# Reading a minibinder's interface with glutamate racemase

Target, a bacterial glutamate racemase: MIGVFDSGDGGLTVLKALVRRLPEQDFLYLGDHARAPIGGRDPEDIYNLTVANIDYLFSQGCRLVLLACNTASAVALRRLQQTWLPQRDTELGQPGRRVLGVLVPMVEAIARVPWNSAGQSIEQQANPTRSRVAIFATRRTVETGSYPLEIGLRAPKVEVVQQACPELVARIEAGASRDELRGMVGRYVEALLAQMEGRIPDTAVLGCTHYPLVAPAFAGALPQGVELLDQPGLVAESLADYLSRHPAFDKKGGAQHAGPPVRRFITTGSAEYASEKASLFFGAPVTFEHCAF

Starting minibinder, 85 residues: MSKDSDSFYLDVNGKRVRIPSGSSPKSLIKILSRISNAKFDGNVLYFEFDGKKAEIDASNVKKLSDSERKLVLDLIDYYFYDYRW

The target's site spans helices carrying R78, Q82, L149, L153, R154 and Y242, a strand carrying R98 and L100, and nearby loop residues such as W115.

All structures and binding changes here are computed predictions, not laboratory observations. Mutations are always in the binder, and each mutant is built on and compared with the best design so far. That is initially the starting design, which the model cannot place reliably on the target.

## The binder's loops and second helix

Q: What follows from A to L at position 38, F to L at 40 and V to L at 61?

A: Predicted binding is weaker, and these loop mutations are dropped. Neither design has a dependable pose, so contacts cannot explain the result.

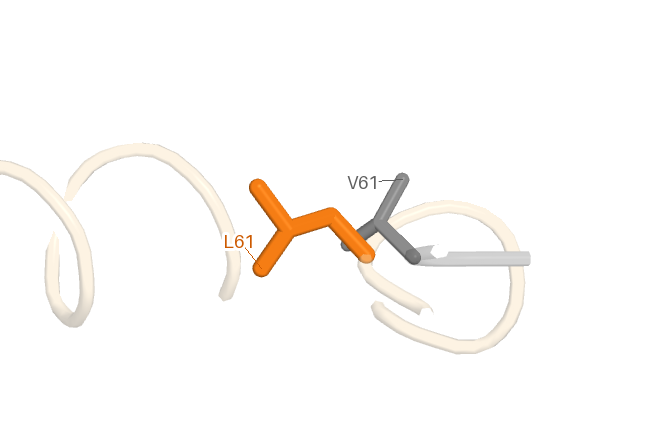
V to L at 61, with the old binder laid onto the new pose and no target residue near enough to draw; close-ups show old side chains gray, new ones orange and target residues blue. Here and below, any dashes link polar atoms that lie close in one sampled model; the text goes by what most predictions agree on, which may be fewer bonds.

Q: How does a mutant fare with K to A at position 39, N to E at 43 and R to Q at 84?

A: Computed binding goes down, so the starting design stays. These loop mutations make the binder more negative, but its placement remains too uncertain to blame charge.

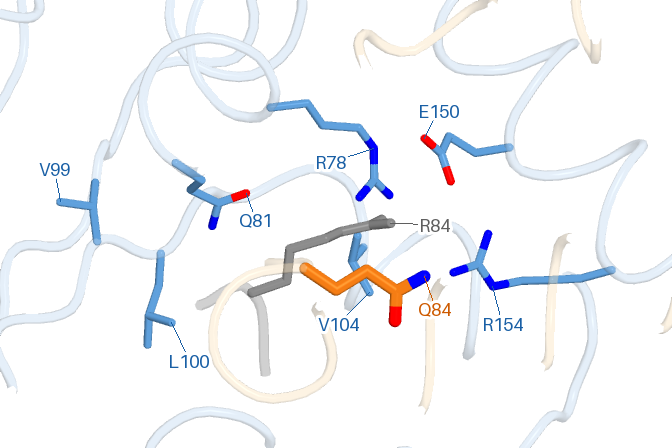
R to Q at 84, with target R78, V104, E150 and R154.

Q: What about R to N at position 69 and D to R at 82?

A: Predicted affinity is lower, and neither is kept. Position 69 is in the second helix and 82 in the tail loop; with the pose unresolved, the cause is unclear.

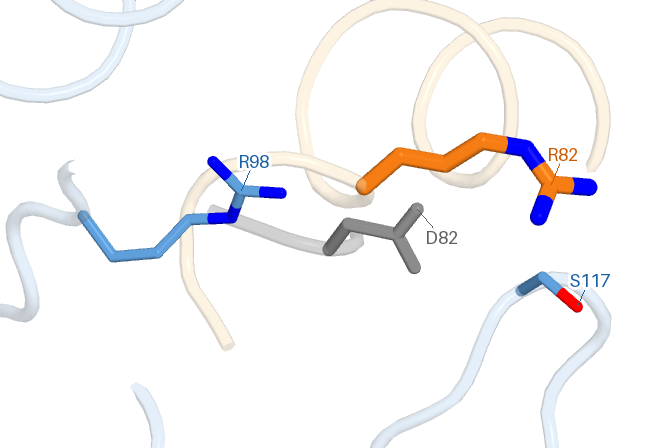
D to R at 82, with target R98 and S117.

Q: What comes of A to V at position 38 and D to K at 77?

A: Predicted binding is stronger, and both carry forward. The binder now has a credible pose, yet neither its loop residue V38 nor its helix residue K77 touches the target consistently. Any benefit may be indirect.

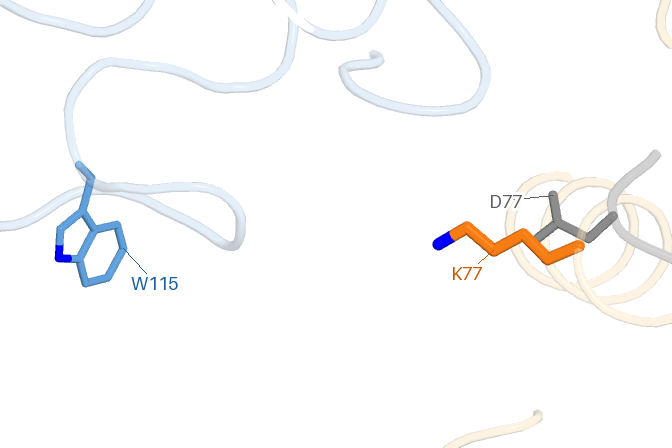
D to K at 77, with target W115.

## The tail and position 69

Q: What happens with F to N at position 80, Y to E at 81 and D to Y at 82?

A: Computed binding goes down, and the mutant is set aside. Beforehand, binder F80 rests against target Q82, binder Y81 hydrogen-bonds to target R245, and binder D82 forms a salt bridge and backbone hydrogen bond with target R98. Afterwards the pose is uncertain. Losing the charge pair may contribute, but no mutation is tested alone.

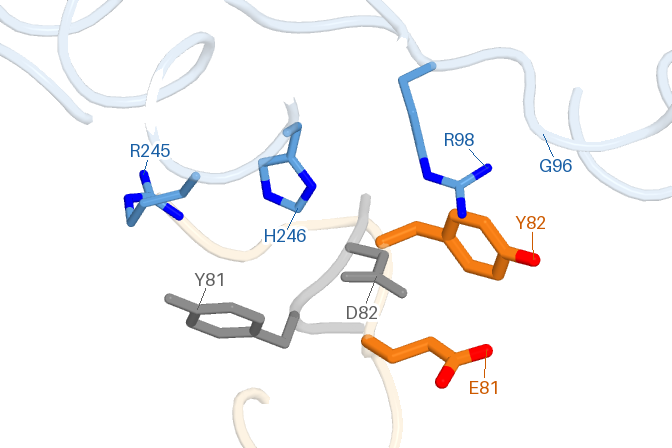
D to Y at 82 and Y to E at 81, laid onto the earlier pose, with target R98, R245 and H246.

Q: How do N to K at position 43 and R to Y at 84 compare?

A: Predicted affinity is higher, making this the best design so far. Binder R84 sat near target R154, positive against positive. Y84 instead lies against target R78, V104 and E150 and hydrogen-bonds to E150, plausibly trading repulsion for a better fit. Position 43 only grazes target T144 and L149 either way, while binder F40 loses its packing against target R78.

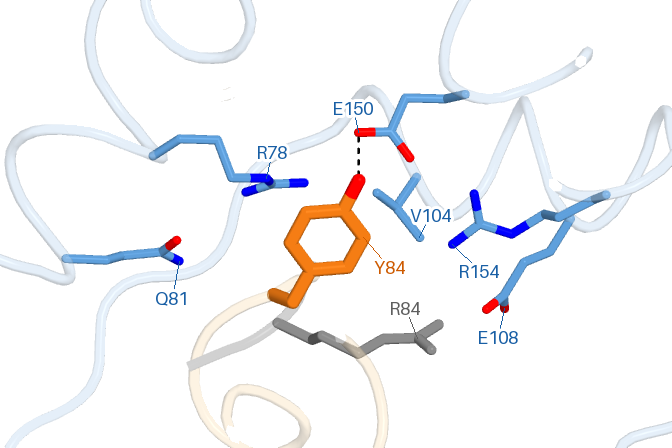
R to Y at 84, with target R78, V104, E150 and R154.

Q: What is the effect of R to K at position 69 and Y to V at 83?

A: Predicted binding is much weaker, and both are discarded. Binder R69 lay against target L153 and P156 and hydrogen-bonded to the L153 backbone. Binder Y83 contacted target Q81, L85 and R98. The mutant has no trustworthy pose, and either mutation could be responsible.

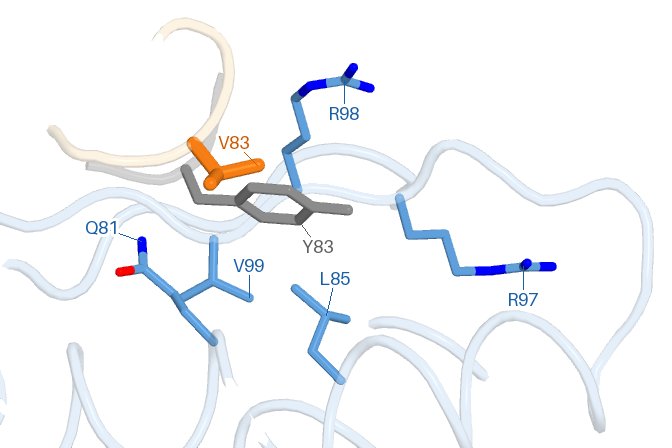
Y to V at 83, with target Q81, L85 and R98.

Q: And K to R at position 39, R to K at 69 and L to I at 73?

A: Computed binding drops sharply, so none is retained. Binder K39 only brushed target Q82, while binder L73 packed against target R154. The pose again becomes unreliable. The shared mutation at 69 suggests that lysine's charge cannot replace arginine's reach and flat guanidinium group, though it is never isolated.

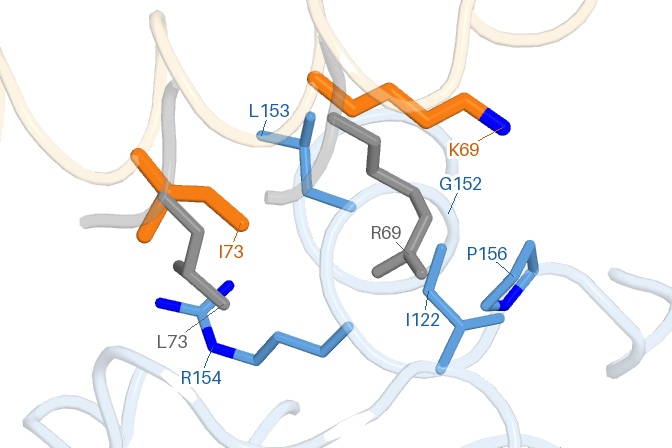
R to K at 69 and L to I at 73, with target L153, R154 and P156.

## The L153 face and the L100 patch

Q: What do G to K at position 42 and I to W at 76 do?

A: Predicted affinity is lower, and the best design so far stands. Binder I76 skimmed target L153, whereas W76 presses against L153 and R78. Binder F40 and K43 also gain packing. However, position 42 loses its light touch on target R78 and L149, and binder R69 loses its hydrogen bond. The bulky ring may shift the helix, or the loop may need glycine's flexibility.

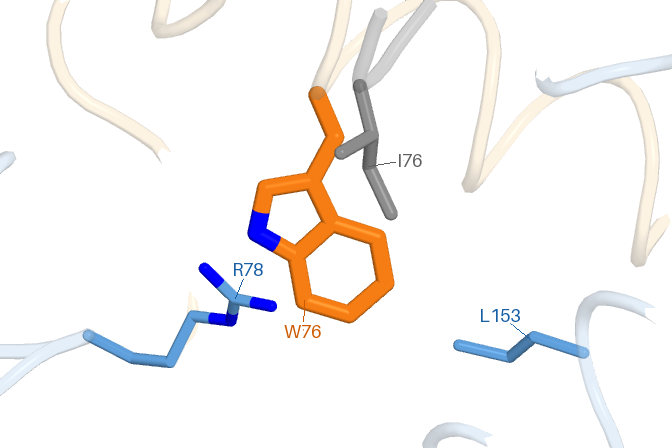
I to W at 76, with target R78 and L153.

Q: What results from F to W at position 40, Y to P at 81 and W to F at 85?

A: Computed binding goes up, and all three are adopted. Binder W40 retains the backbone hydrogen bond to target Q82 and adds packing against target R78, L149 and L153. Binder F85 gives up tryptophan's hydrogen bonds to target G101 and S238 but keeps the largely nonpolar patch around target L100, P105 and L239, adding Y242. Binder P81 loses the contact with target R245. Better nonpolar packing may outweigh the lost hydrogen bonds, though credit cannot be divided.

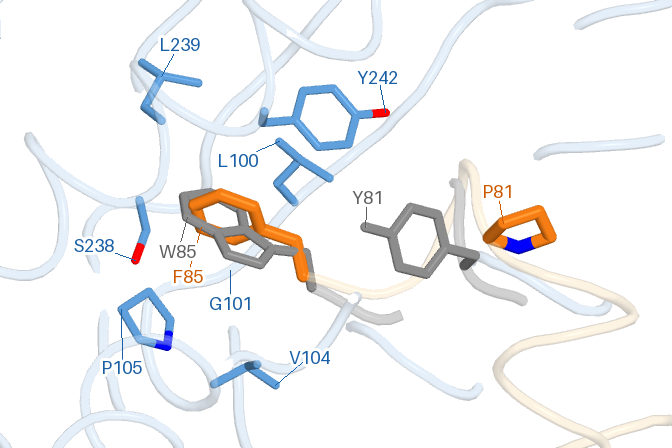
W to F at 85 and Y to P at 81, with target L100, P105, L239 and Y242.

Q: Where do W to Y at position 40, Y to W at 84 and F to N at 85 lead?

A: Predicted binding is far weaker, and the mutant is dropped. Binder Y40 merely grazes tryptophan's former partners. Binder Y84 had packed against target V104, W115 and R154, hydrogen-bonding to R154, but W84 only brushes R154. Small, polar N85 holds just target L100 and Y242. All three positions lose packing, which probably explains the fall.

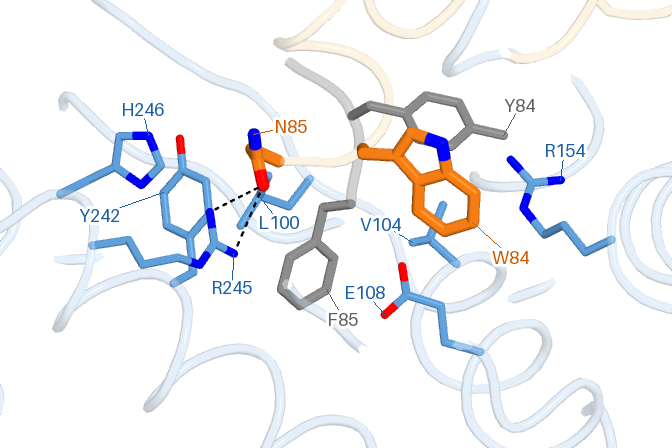
F to N at 85 and Y to W at 84, with target L100, V104, R154 and Y242.

Q: What about D to S at position 41 and F to K at 85?

A: Predicted affinity is much lower, and neither carries forward. Position 41 loses only a faint touch on target R78 and R79. Binder K85 forms salt bridges with target E108 and D241, but sits near positive target R245 and keeps only Y242 from the old patch. The charge pairs apparently cannot replace the ring's packing.

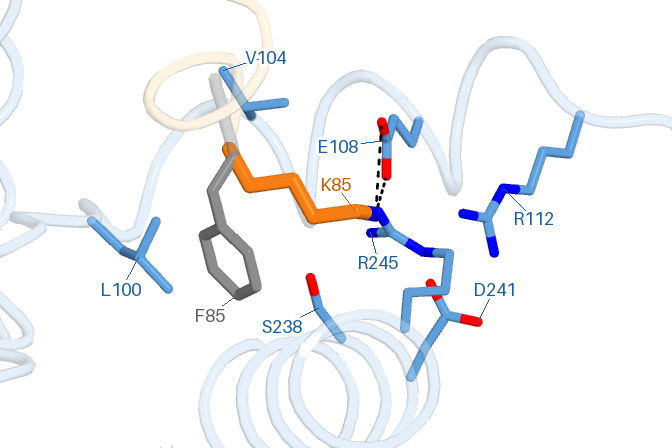
F to K at 85, with target L100, E108, D241 and R245.

Q: How does the binder respond to R to E at position 69 and F to I at 85?

A: Computed binding falls steeply, so both are rejected. No reliable pose remains. Glutamate reverses the charge beside target L153 and P156, and isoleucine, though nonpolar, lacks the ring that covered the target's L100 patch. Either could matter.

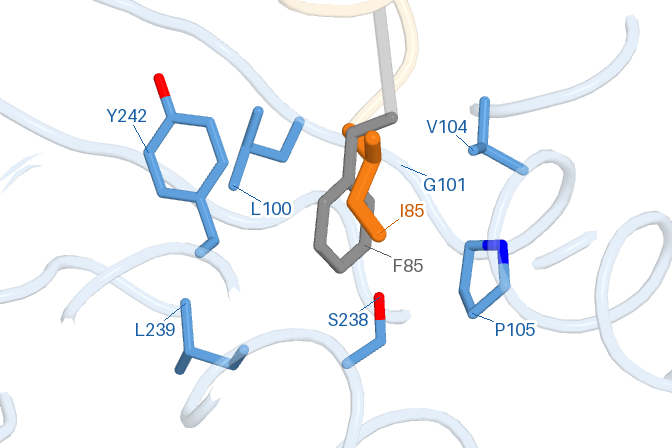
F to I at 85, with target L100, P105, L239 and Y242.

## The interface and its surroundings

Q: What happens with P to A at position 20, S to K at 33, I to V at 35 and Y to Q at 83?

A: Predicted binding is stronger, and all four are kept. The first three have no lasting target contact. Binder Q83 preserves the backbone hydrogen bond to target Q81 and packing against target R98, but no longer packs against Q81. Binder R69 loses its hydrogen bond, and binder K77 its contact with target W115. The contacts do not explain the gain.

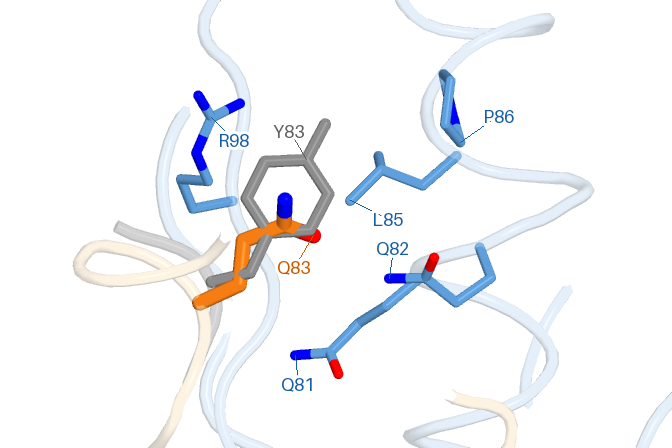
Y to Q at 83, with target Q81, L85 and R98.

Q: What follows from K to R at position 62, V to I at 72 and Y to H at 78?

A: Predicted affinity is higher, giving a new best design so far. Only position 72 consistently meets the target, resting against L153 before and after. Isoleucine's extra carbon may fill that contact better.

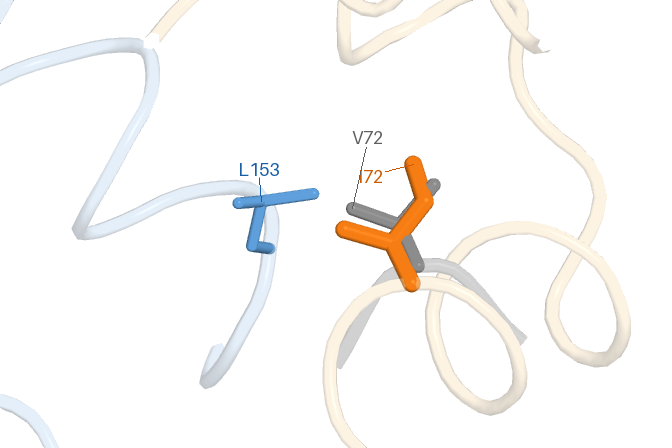
V to I at 72, with target L153.

Q: And L to I at position 10 with R to K at 62?

A: Computed binding is essentially unchanged, and neither is adopted. Both positions, in the binder's first strand and a loop, lack persistent target contact. Arginine at 62 therefore seems dispensable.

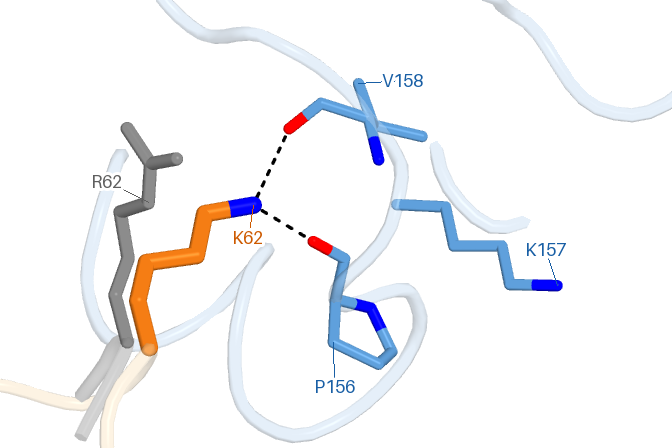
R to K at 62, with target P156, K157 and V158.

## What the target wants

The best design overall has a confidently modelled interface and far stronger predicted binding than the start.

Final sequence: MSKDSDSFYLDVNGKRVRIASGSSPKSLIKILKRVSNVKWDGKVLYFEFDGKKAEIDASNVRKLSDSERKLILDLIKHYFPDQYF

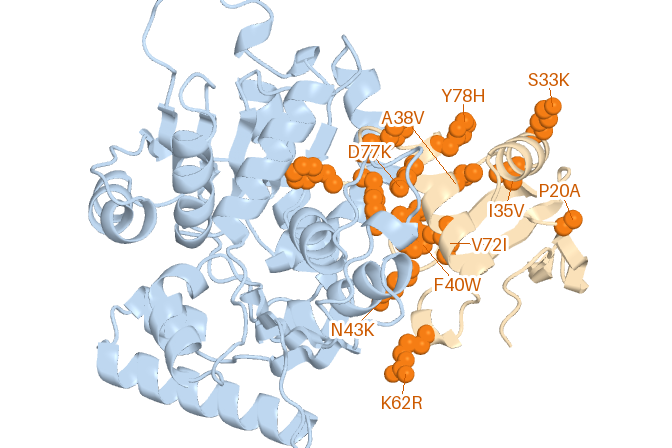
The final complex, with the target pale blue, the binder pale orange and side chains that differ from the start as orange spheres.

The predictions favor nonpolar cover for target L149 and L153. Binder W40 and V61 reach both, while I72, L73 and the long R69 side chain gather around L153. Binder I76 and K77 rest against target W115.

In the tail, they favor an aromatic ring at 85, with phenylalanine against target L100, P105, L239 and Y242. Tyrosine at 84 combines packing with hydrogen bonds to target E150 and R154. Acidic binder D82 pairs with target R98, binder Q83 hydrogen-bonds through the backbone to target Q81, and binder F80 rests against target Q82.

The predictions argue against replacing binder R69 or D82, a positive charge at 84, a nonaromatic residue at 85, and extra bulk at 76. Because every mutant combines mutations, each of these preferences remains an inference.